Biochemist: The target is a DUF2147 domain-containing protein from Hyphomicrobiales, possibly just one domain of it: MKRALLTAAIVLTASAAYAETQEECEAKWLAAEKAGIVFGVGMVGSTPTAAVDEETFLNADFATKTGFAVTLDCAVAGPGKHLGEIEFISNRTHKRLARWTPFKGLVVD

The starting design is an 86-residue minibinder: QKTLSEEMREFLEVLDEAIEVIKNHPEKREYTMELLIDLLPKGPKEISFIPPPDDDDDDDEDEFLSLLRKIHLKMFRIMMRLKAQQ

Co-folded model of the target and the binder:
């Protein structure tokens, strides 16, 4: 247990120093699809939209919900760029669950 | 940073890999070809309905579905790159 604080500090520092590559973000998104947590991404009108499992998404904590948006943004737009907006919908009901922008972050409905 | 030409080449490489899986498993050809044919015309403009994971899937079916998910995401990346250049 004595090394837990030092280990946490090293992990936080390393995370701050290393941005994920687009390929790493892609792999995480595809893993979420394979796990059945997300179903895919597409355009609804002019808006990038991801279909997710409603219960999994709503029960996840805010950081995890935000992680889905950041991962997709990274996987699609790549380093130094952002999608303008991402909407999350339930794969079952098609109701909007959340909206993300790079400047406002995630807003859960 | 990849160029758009590199993105297109990688997309085609994954597509060729998926076709090779179809060729190598003729007993599943009707199913696998139908999934691929349904995916390509829709492209990145609609949310894909690739079959969800199933514990009963064999390794070759798992490989093919993983390739389909990758194809779909790469199509979406290419579309978003093109839209960003407008």
């Amino acid at each position: 247990m004595k090394r837990a604080l030092l280990t946490a500090a090293i992990v936080l520092t390393a995370s701050a120093a290393y941005a994920e590559t687009q390929e790493e973000c892609e792999a995480k998104w595809l893993a979420a699809e394979k796990a059945g947590i997300v179903f895919g991404v597409g355009m609804v009108g002019s808006t990038p939209t991801a279909a997710v499992d409603e219960e999994t998404f709503l029960n996840a904590d805010f950081a995890t919900k935000t992680g889905f948006a950041v991962t997709l943004d990274c996987a699609v737009a790549g380093p130094g760029k952002h999608l303008g907006e991402i909407e999350f919908i339930s794969n079952r009901t098609h109701k909007r669950l959340a909206r993300w922008t790079p400047f406002k972050g995630l807003v859960v409905d | 940073q990849k160029t758009l030409s590199e993105e297109m080449r990688e997309f085609l490489e994954v597509l060729d890999e998926a076709i090779e899986v179809i060729k190598n498993h003729p007993e599943k050809r009707e199913y696998t070809m139908e999934l691929l044919i349904d995916l390509l015309p829709k492209g990145p403009k609609e949310i894909s309905f690739i079959p969800p994971p199933d514990d009963d899937d064999d390794d070759d079916e798992d490989e093919f579905l993983s390739l389909l998910r990758k194809i779909h995401l790469k199509m979406f990346r290419i579309m978003m790159r093109l839209k960003a250049q407008q």

How does it sit?

Structural biologist: Its third helix lies across target helices and strands, with Leu73 and Phe76 making nonpolar contacts and Arg77 forming a salt bridge to target Glu26. A binder loop carrying Ile47 rests on the strands. Every structure and outcome here is a prediction, as none of these binders has been made or assayed. Each variant is compared with the best design so far, the reference.

Biochemist: The first variant changes the binder's loop with K45N, S48V and P52Q. What do the original residues touch?

Structural biologist: Lys45 grazes target Met43, Ser48 grazes target Phe39 and Val41, and Pro52 has no steady partner. The variant is predicted to bind more tightly and becomes the reference. Gln52 hydrogen-bonds to the backbone of target Glu33 and Gly36, which proline cannot do. That may help, though no change is isolated.

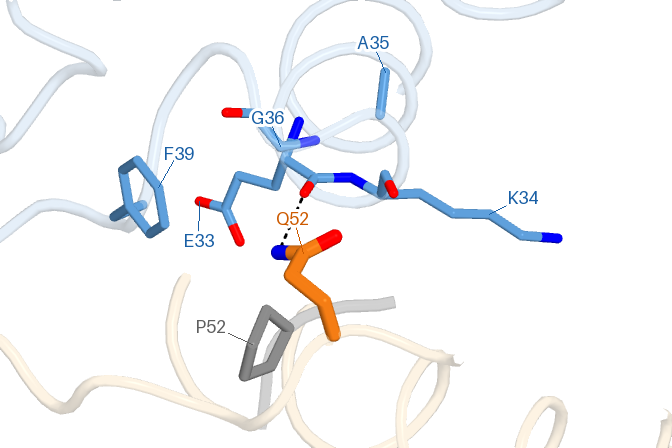
P52Q near target Glu33, Lys34 and Gly36, with the old side chain gray, the new one orange and target residues blue. Here and below, any dashes link polar atoms that lie close in one sampled model; the text counts only contacts that most of the models share.

Biochemist: Binder Phe76 lies against target Val41, Gly42, Met43, Pro48 and Val76. What does F76L do?

Structural biologist: It gives a predicted loss. Leucine no longer reaches target Gly42 or Pro48, so it probably underfills this nonpolar patch.

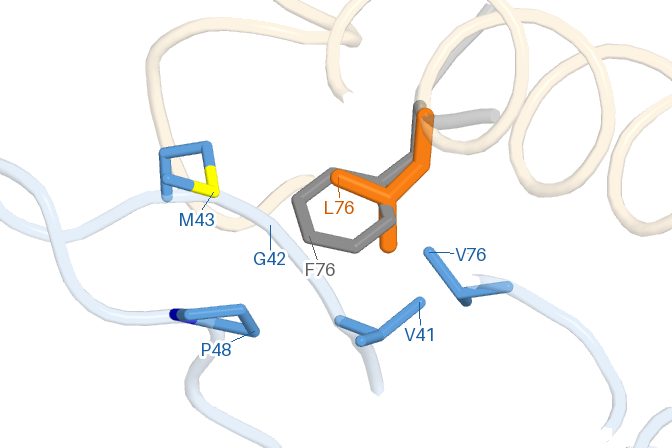
F76L with target Val41, Gly42, Met43, Pro48 and Val76.

Biochemist: And I47T, where the isoleucine covers target Gly40, Val41, Gly42, Thr49 and Ala51?

Structural biologist: That scores far below the reference. Threonine only skims the strands. Glycine and alanine leave room for a substantial hydrophobic side chain, and a shorter, polar one likely fills it poorly.

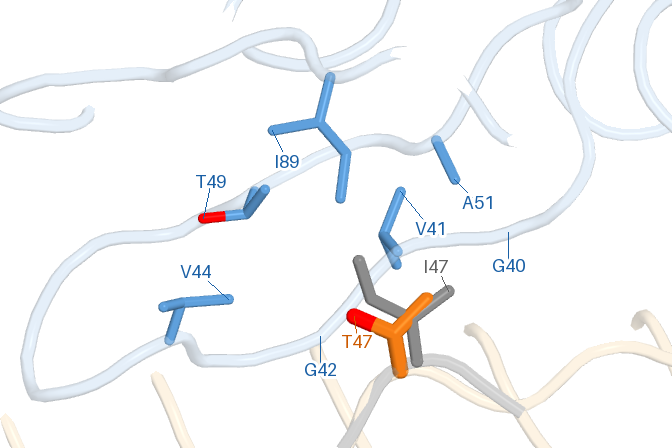
I47T over target Gly40, Val41, Gly42, Thr49 and Ala51.

Biochemist: Suppose I47T comes with P44V and F49N. Pro44 makes a backbone hydrogen bond with target Met43, and Phe49 contacts target Phe39, Ala51 and Asn91.

Structural biologist: Predicted binding is weaker. Val44 keeps the bond, but Thr47 retains only target Ala51 and Asn49 has no steady contact. Lost hydrophobic packing is the likely cost, though the contacts don't explain why it is milder than with I47T alone.

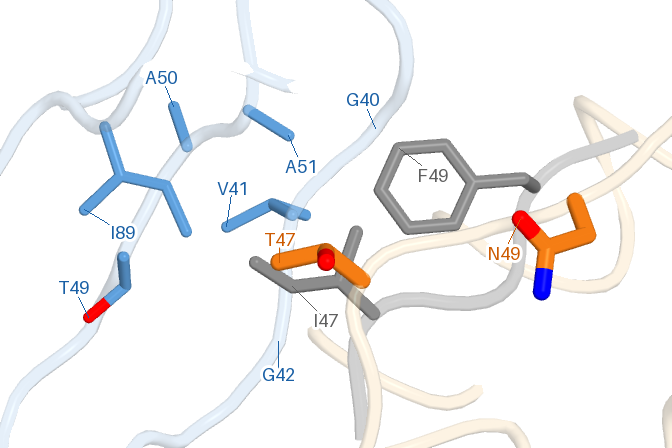
I47T and F49N near target Val41, Thr49, Ala51 and Ile89.

Biochemist: Binder His72 hydrogen-bonds to the backbone of target Val41. What about H72T?

Structural biologist: It scores about level, so the reference stays. Threonine loses the bond and just brushes that valine. Either the bond matters little here, or new contacts from the binder's loop compensate.

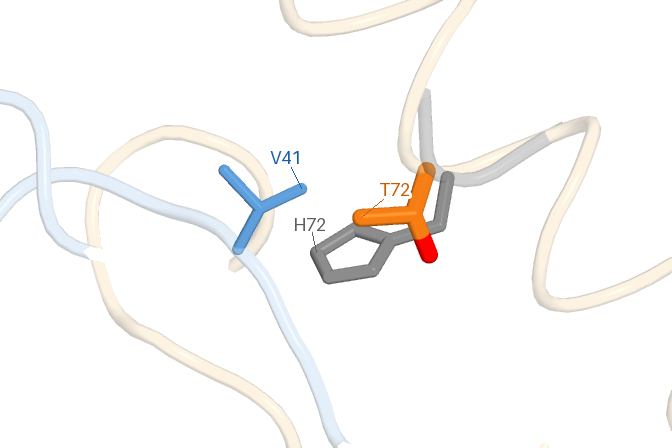
H72T beside target Val41.

Biochemist: M80V alters a helix residue that rests on target Val76 and Leu83. How does it fare?

Structural biologist: It brings a predicted gain and is carried forward. Valine keeps only target Val76, while binder Asn45 and Val48 gain hydrogen bonds to the backbone of target Gly45 and Val41, respectively. A compact side chain may let the loop settle differently, although some other loop contacts disappear.

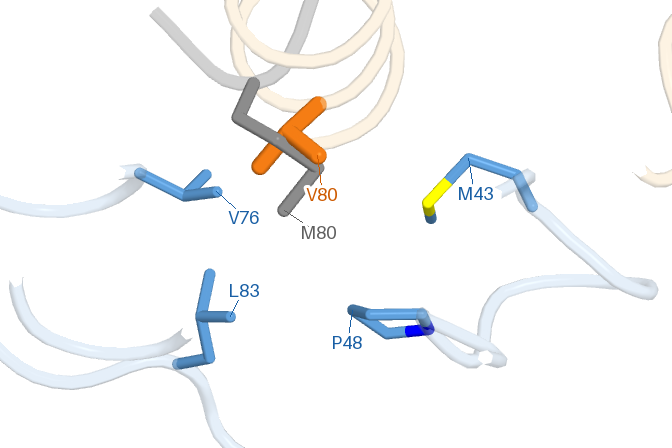
M80V among target Met43, Pro48, Val76 and Leu83.

Biochemist: Next come D16P, E46T and H72N. Asp16 has no steady target contact, Glu46 skims target Gly42 and Met43, and His72 touches target Gly40 and bonds to Val41.

Structural biologist: Together they score above the reference and replace it. Thr46 hydrogen-bonds to target Met43, including backbone to backbone, Asn72 preserves the bond to target Val41, and Pro16 stays off the interface. Better pairing with the target strand is plausible, but the credit can't be divided.

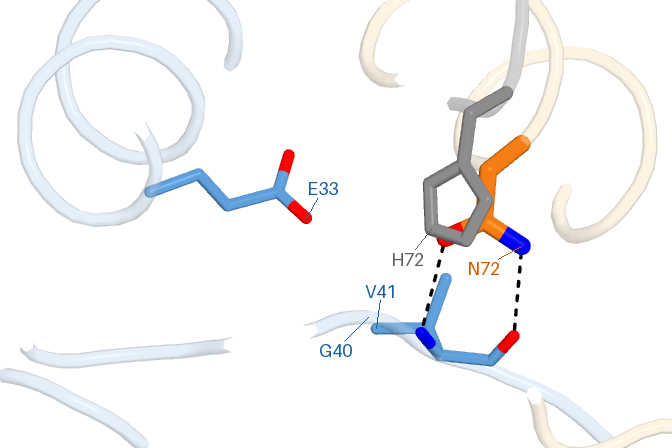
H72N near target Glu33, Gly40 and Val41.

Biochemist: Ile47 now contacts target Val41, Gly42, Val44, Thr49 and Ala50. What does I47T do in this setting?

Structural biologist: The predicted loss is large. Threonine hardly meets the strand, and binder Phe49 loses target Ala51, Ile89 and Asn91. Isoleucine seems to position its neighbors as well as fill space.

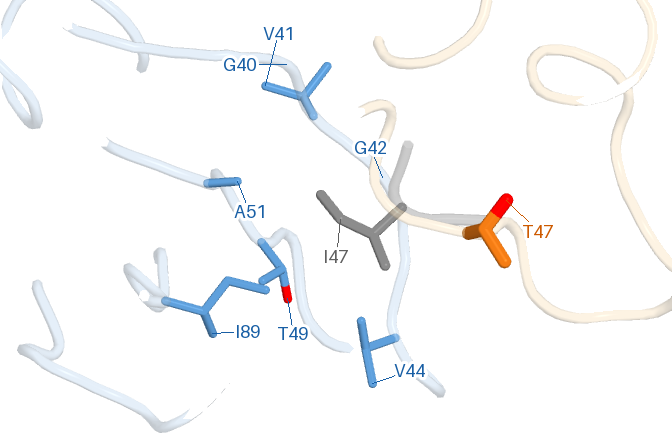
I47T with target Val41, Gly42, Val44 and Thr49.

Biochemist: What about V48I, K70E and F76W? Val48 lightly touches the target strands, Lys70 grazes target Leu30, and Phe76 occupies its patch, now including target Leu72.

Structural biologist: The variant is predicted to bind far more weakly. Ile48 and Glu70 remain marginal. Trp76 adds target Leu83 and a hydrogen bond to the backbone of target Gly42, so more contact is no guarantee. The ring may be too bulky, or Glu70 may suit the acidic target helix nearby poorly.

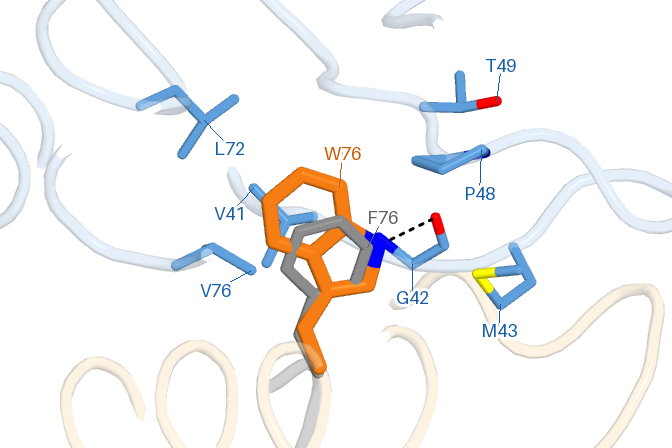
F76W among target Val41, Gly42, Met43, Pro48, Leu72 and Val76.

Biochemist: Then F49V, N72Y and L73A. Phe49 contacts target Ala51, Ile89, Asn91 and His94, Asn72 bonds to target Val41, and Leu73 sits against target Glu26, Trp29 and Leu30.

Structural biologist: This falls far below the reference, and the prediction finds no reliable placement, so new contacts can't be read. Shrinking two hydrophobic residues could cost packing, and tyrosine could crowd the strand.

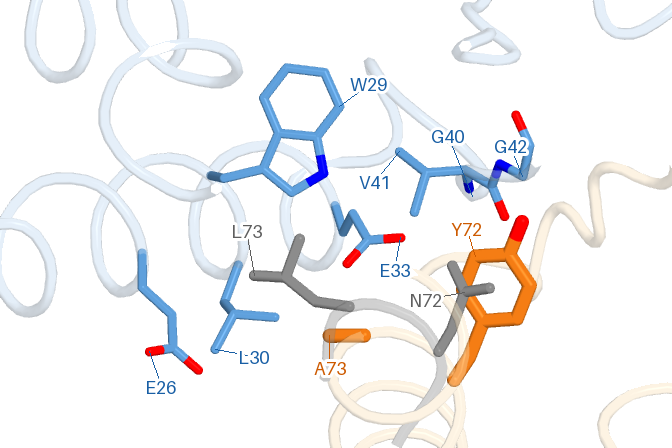
L73A and N72Y, laid onto the reference's pose, near target Trp29, Leu30 and Val41.

Biochemist: How about N72Q, L82E and K83A? Asn72 has its bond to target Val41, Leu82 has no steady partner, and Lys83 leans on target Met43.

Structural biologist: A large predicted loss follows. Gln72 touches target Gly40 and Val41 without the bond, Glu82 stays clear, and Ala83 scarcely reaches the methionine. Since H72T shed that bond harmlessly, its absence alone is a doubtful explanation.

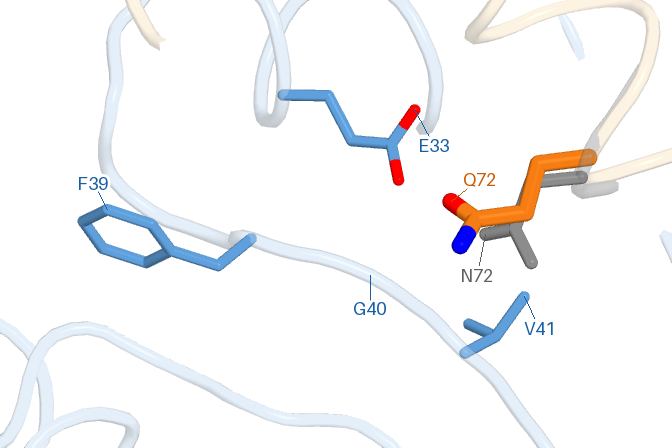
N72Q near target Phe39, Gly40 and Val41.

Biochemist: T46E, V48S and V80M restore starting residues. Thr46 bonds to target Met43, Val48 brushes the strands, and Val80 contacts target Val76 and Leu83. What happens?

Structural biologist: Predicted binding is much weaker. Glu46 loses the hydrogen bonds, Ser48 remains peripheral, and Met80 lies on target Met43, Pro48 and Val76. This fits the earlier preference for valine at binder position 80, though the loop changes may contribute.

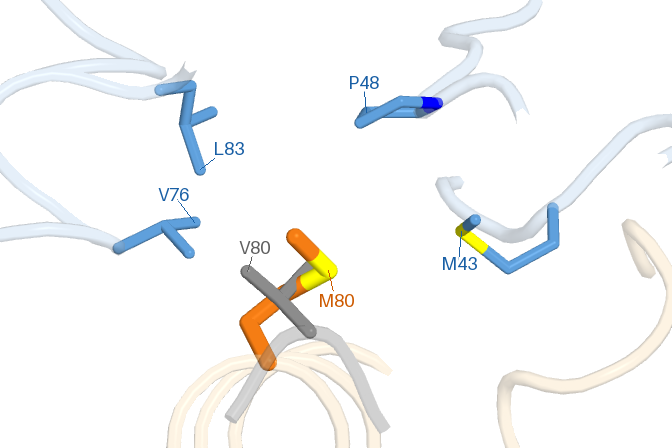
V80M with target Met43, Pro48, Val76 and Leu83.

Biochemist: And I37N, N72Q and M79L? Ile37, in the second helix, has no steady target contact, Asn72 bonds to target Val41, and Met79 grazes target Met43.

Structural biologist: The combination scores well below the reference, a large drop. Gln72 again touches the valine without bonding, while the other two contacts hardly change. Glutamine may be too long, or polar Asn37 may disturb the binder's own packing.

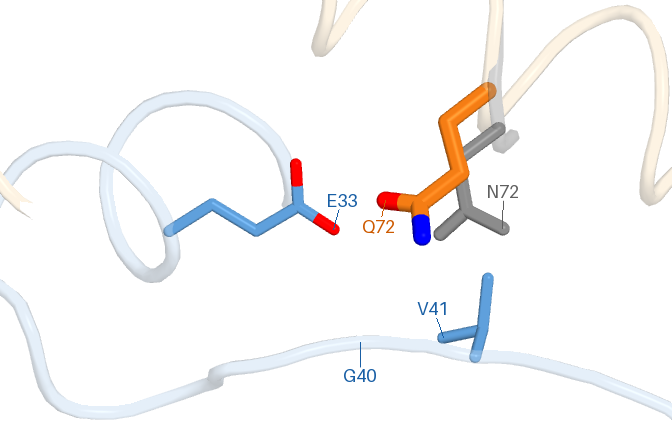
N72Q beside target Glu33, Gly40 and Val41.

Biochemist: What does M79L do alone, given that light contact with target Met43?

Structural biologist: It yields a predicted gain and becomes the reference. Leucine touches just as lightly, and binder Gln1 picks up target Lys81, which hardly explains the result. It does suggest that the previous loss comes from I37N or N72Q.

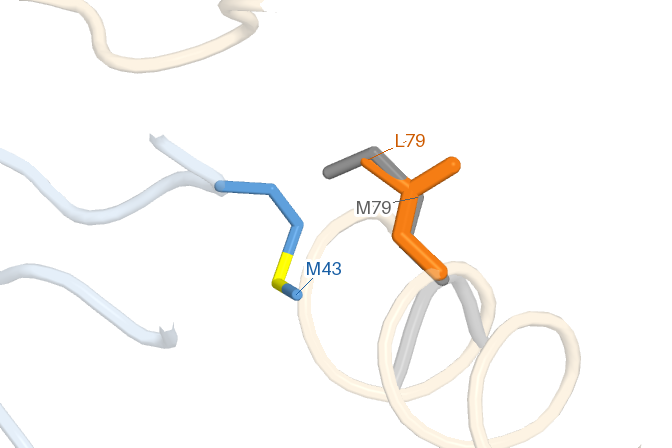
M79L beside target Met43.

Biochemist: L73M swaps the leucine lying on target Glu26, Trp29 and Leu30. What is the effect?

Structural biologist: The variant is predicted to bind much more weakly. Methionine keeps the first two contacts but loses target Leu30. Leucine's branched shape probably fits this helix face better than a flexible, unbranched chain.

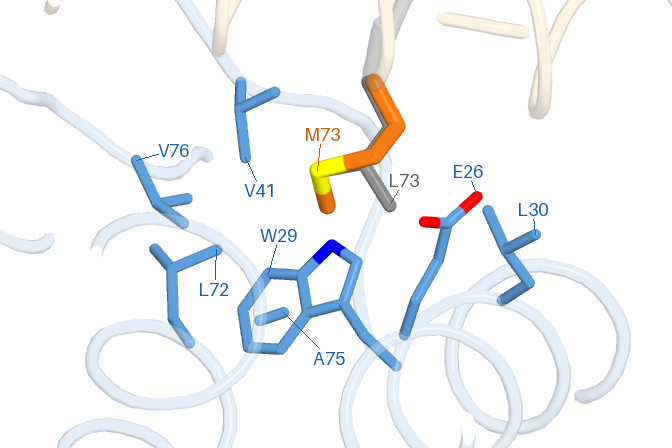
L73M against target Glu26, Trp29 and Leu30.

Biochemist: Binder Glu27 sits in a loop with no steady target contact. What about E27Q?

Structural biologist: It scores far below the reference. Gln27 has no partner either, while binder Asn45 loses target Val44 and Thr46 loses a hydrogen bond to target Met43. The contacts don't reveal how so remote a change does this.

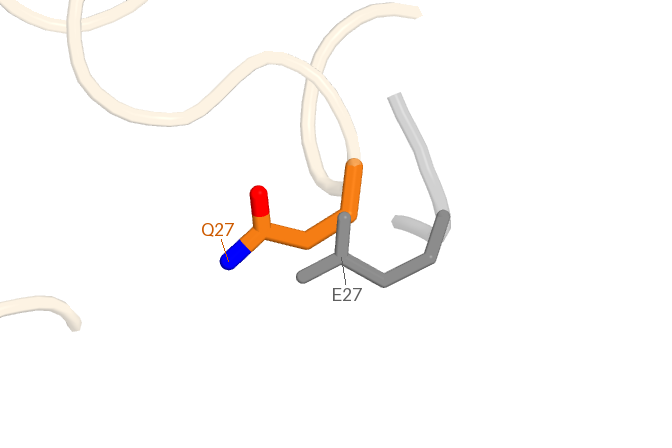
E27Q, with no target residue near enough to draw.

Biochemist: Now F49A, F76L and R77K. Both phenylalanines occupy their patches, and Arg77 hydrogen-bonds to target Gln22, pairs with target Glu26 and touches target Val76.

Structural biologist: The outcome is a steep predicted loss. Ala49 contacts only target Phe39, Leu76 misses target Leu72, and Lys77 keeps the salt bridge but loses target Gln22. Several loop hydrogen bonds also vanish. F76L is unfavorable alone, and the others may add to it.

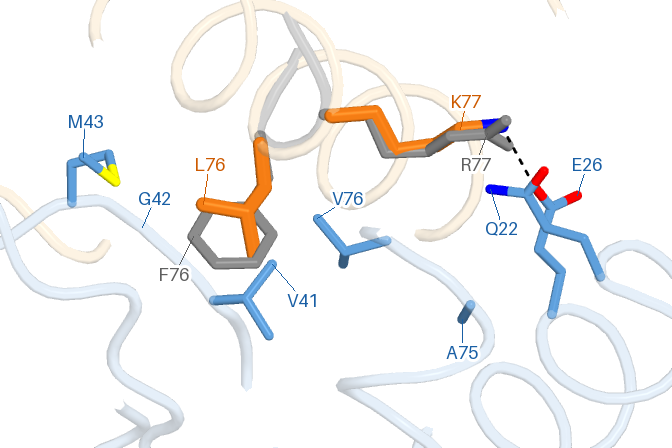
F76L and R77K near target Gln22, Glu26, Val41, Met43 and Val76.

Biochemist: What about K83A by itself, shortening the lysine that leans on target Met43?

Structural biologist: Predicted binding weakens sharply. Alanine barely reaches the methionine, so lysine's long hydrocarbon stem probably supplies useful packing. This change could also account for the loss when it accompanies N72Q and L82E.

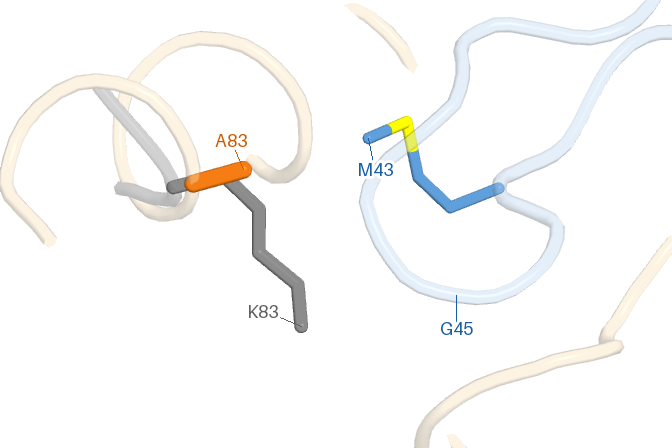
K83A near target Met43 and Gly45.

Biochemist: Which design is best overall?

Structural biologist: The one carrying D16P, K45N, E46T, S48V, P52Q, H72N, M79L and M80V. It scores far above the start, with a confidently predicted interface: QKTLSEEMREFLEVLPEAIEVIKNHPEKREYTMELLIDLLPKGPNTIVFIPQPDDDDDDDEDEFLSLLRKINLKMFRILVRLKAQQ

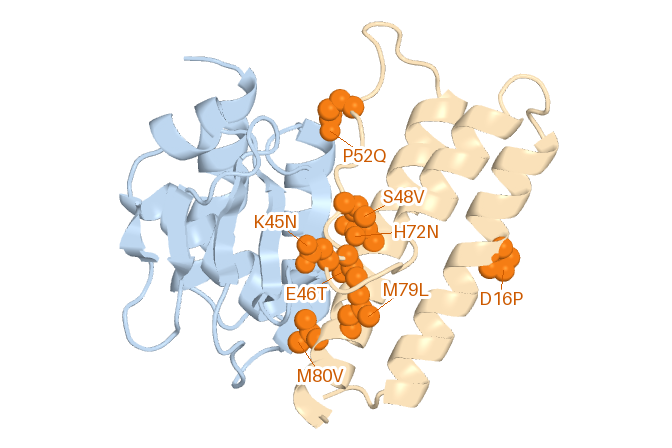
The final complex, with the target pale blue, the binder pale orange and side chains that differ from the start as orange spheres.

Biochemist: So what does this target want from a binder?

Structural biologist: The predictions favor well-fitted hydrophobic side chains: Ile47 over the target strands, Leu73 against target Trp29 and Leu30, and Phe76 on the patch around target Val41 and Met43. They also favor compact Val80 by target Val76, long Lys83 on target Met43, and, for unclear reasons, Leu79 and Glu27.

Support is less direct for binder Phe49 on the strands, Arg77 at target Gln22 and Glu26, and hydrogen bonds from binder Asn45, Thr46, Gln52 and Asn72 to the target's backbone, because these features come from or are probed in combined changes.

The predictions argue against threonine at binder position 47, methionine at 73, leucine at 76 and alanine at 83. Tryptophan at 76 and glutamine or tyrosine at 72 are suspect too, though each appears only alongside other changes.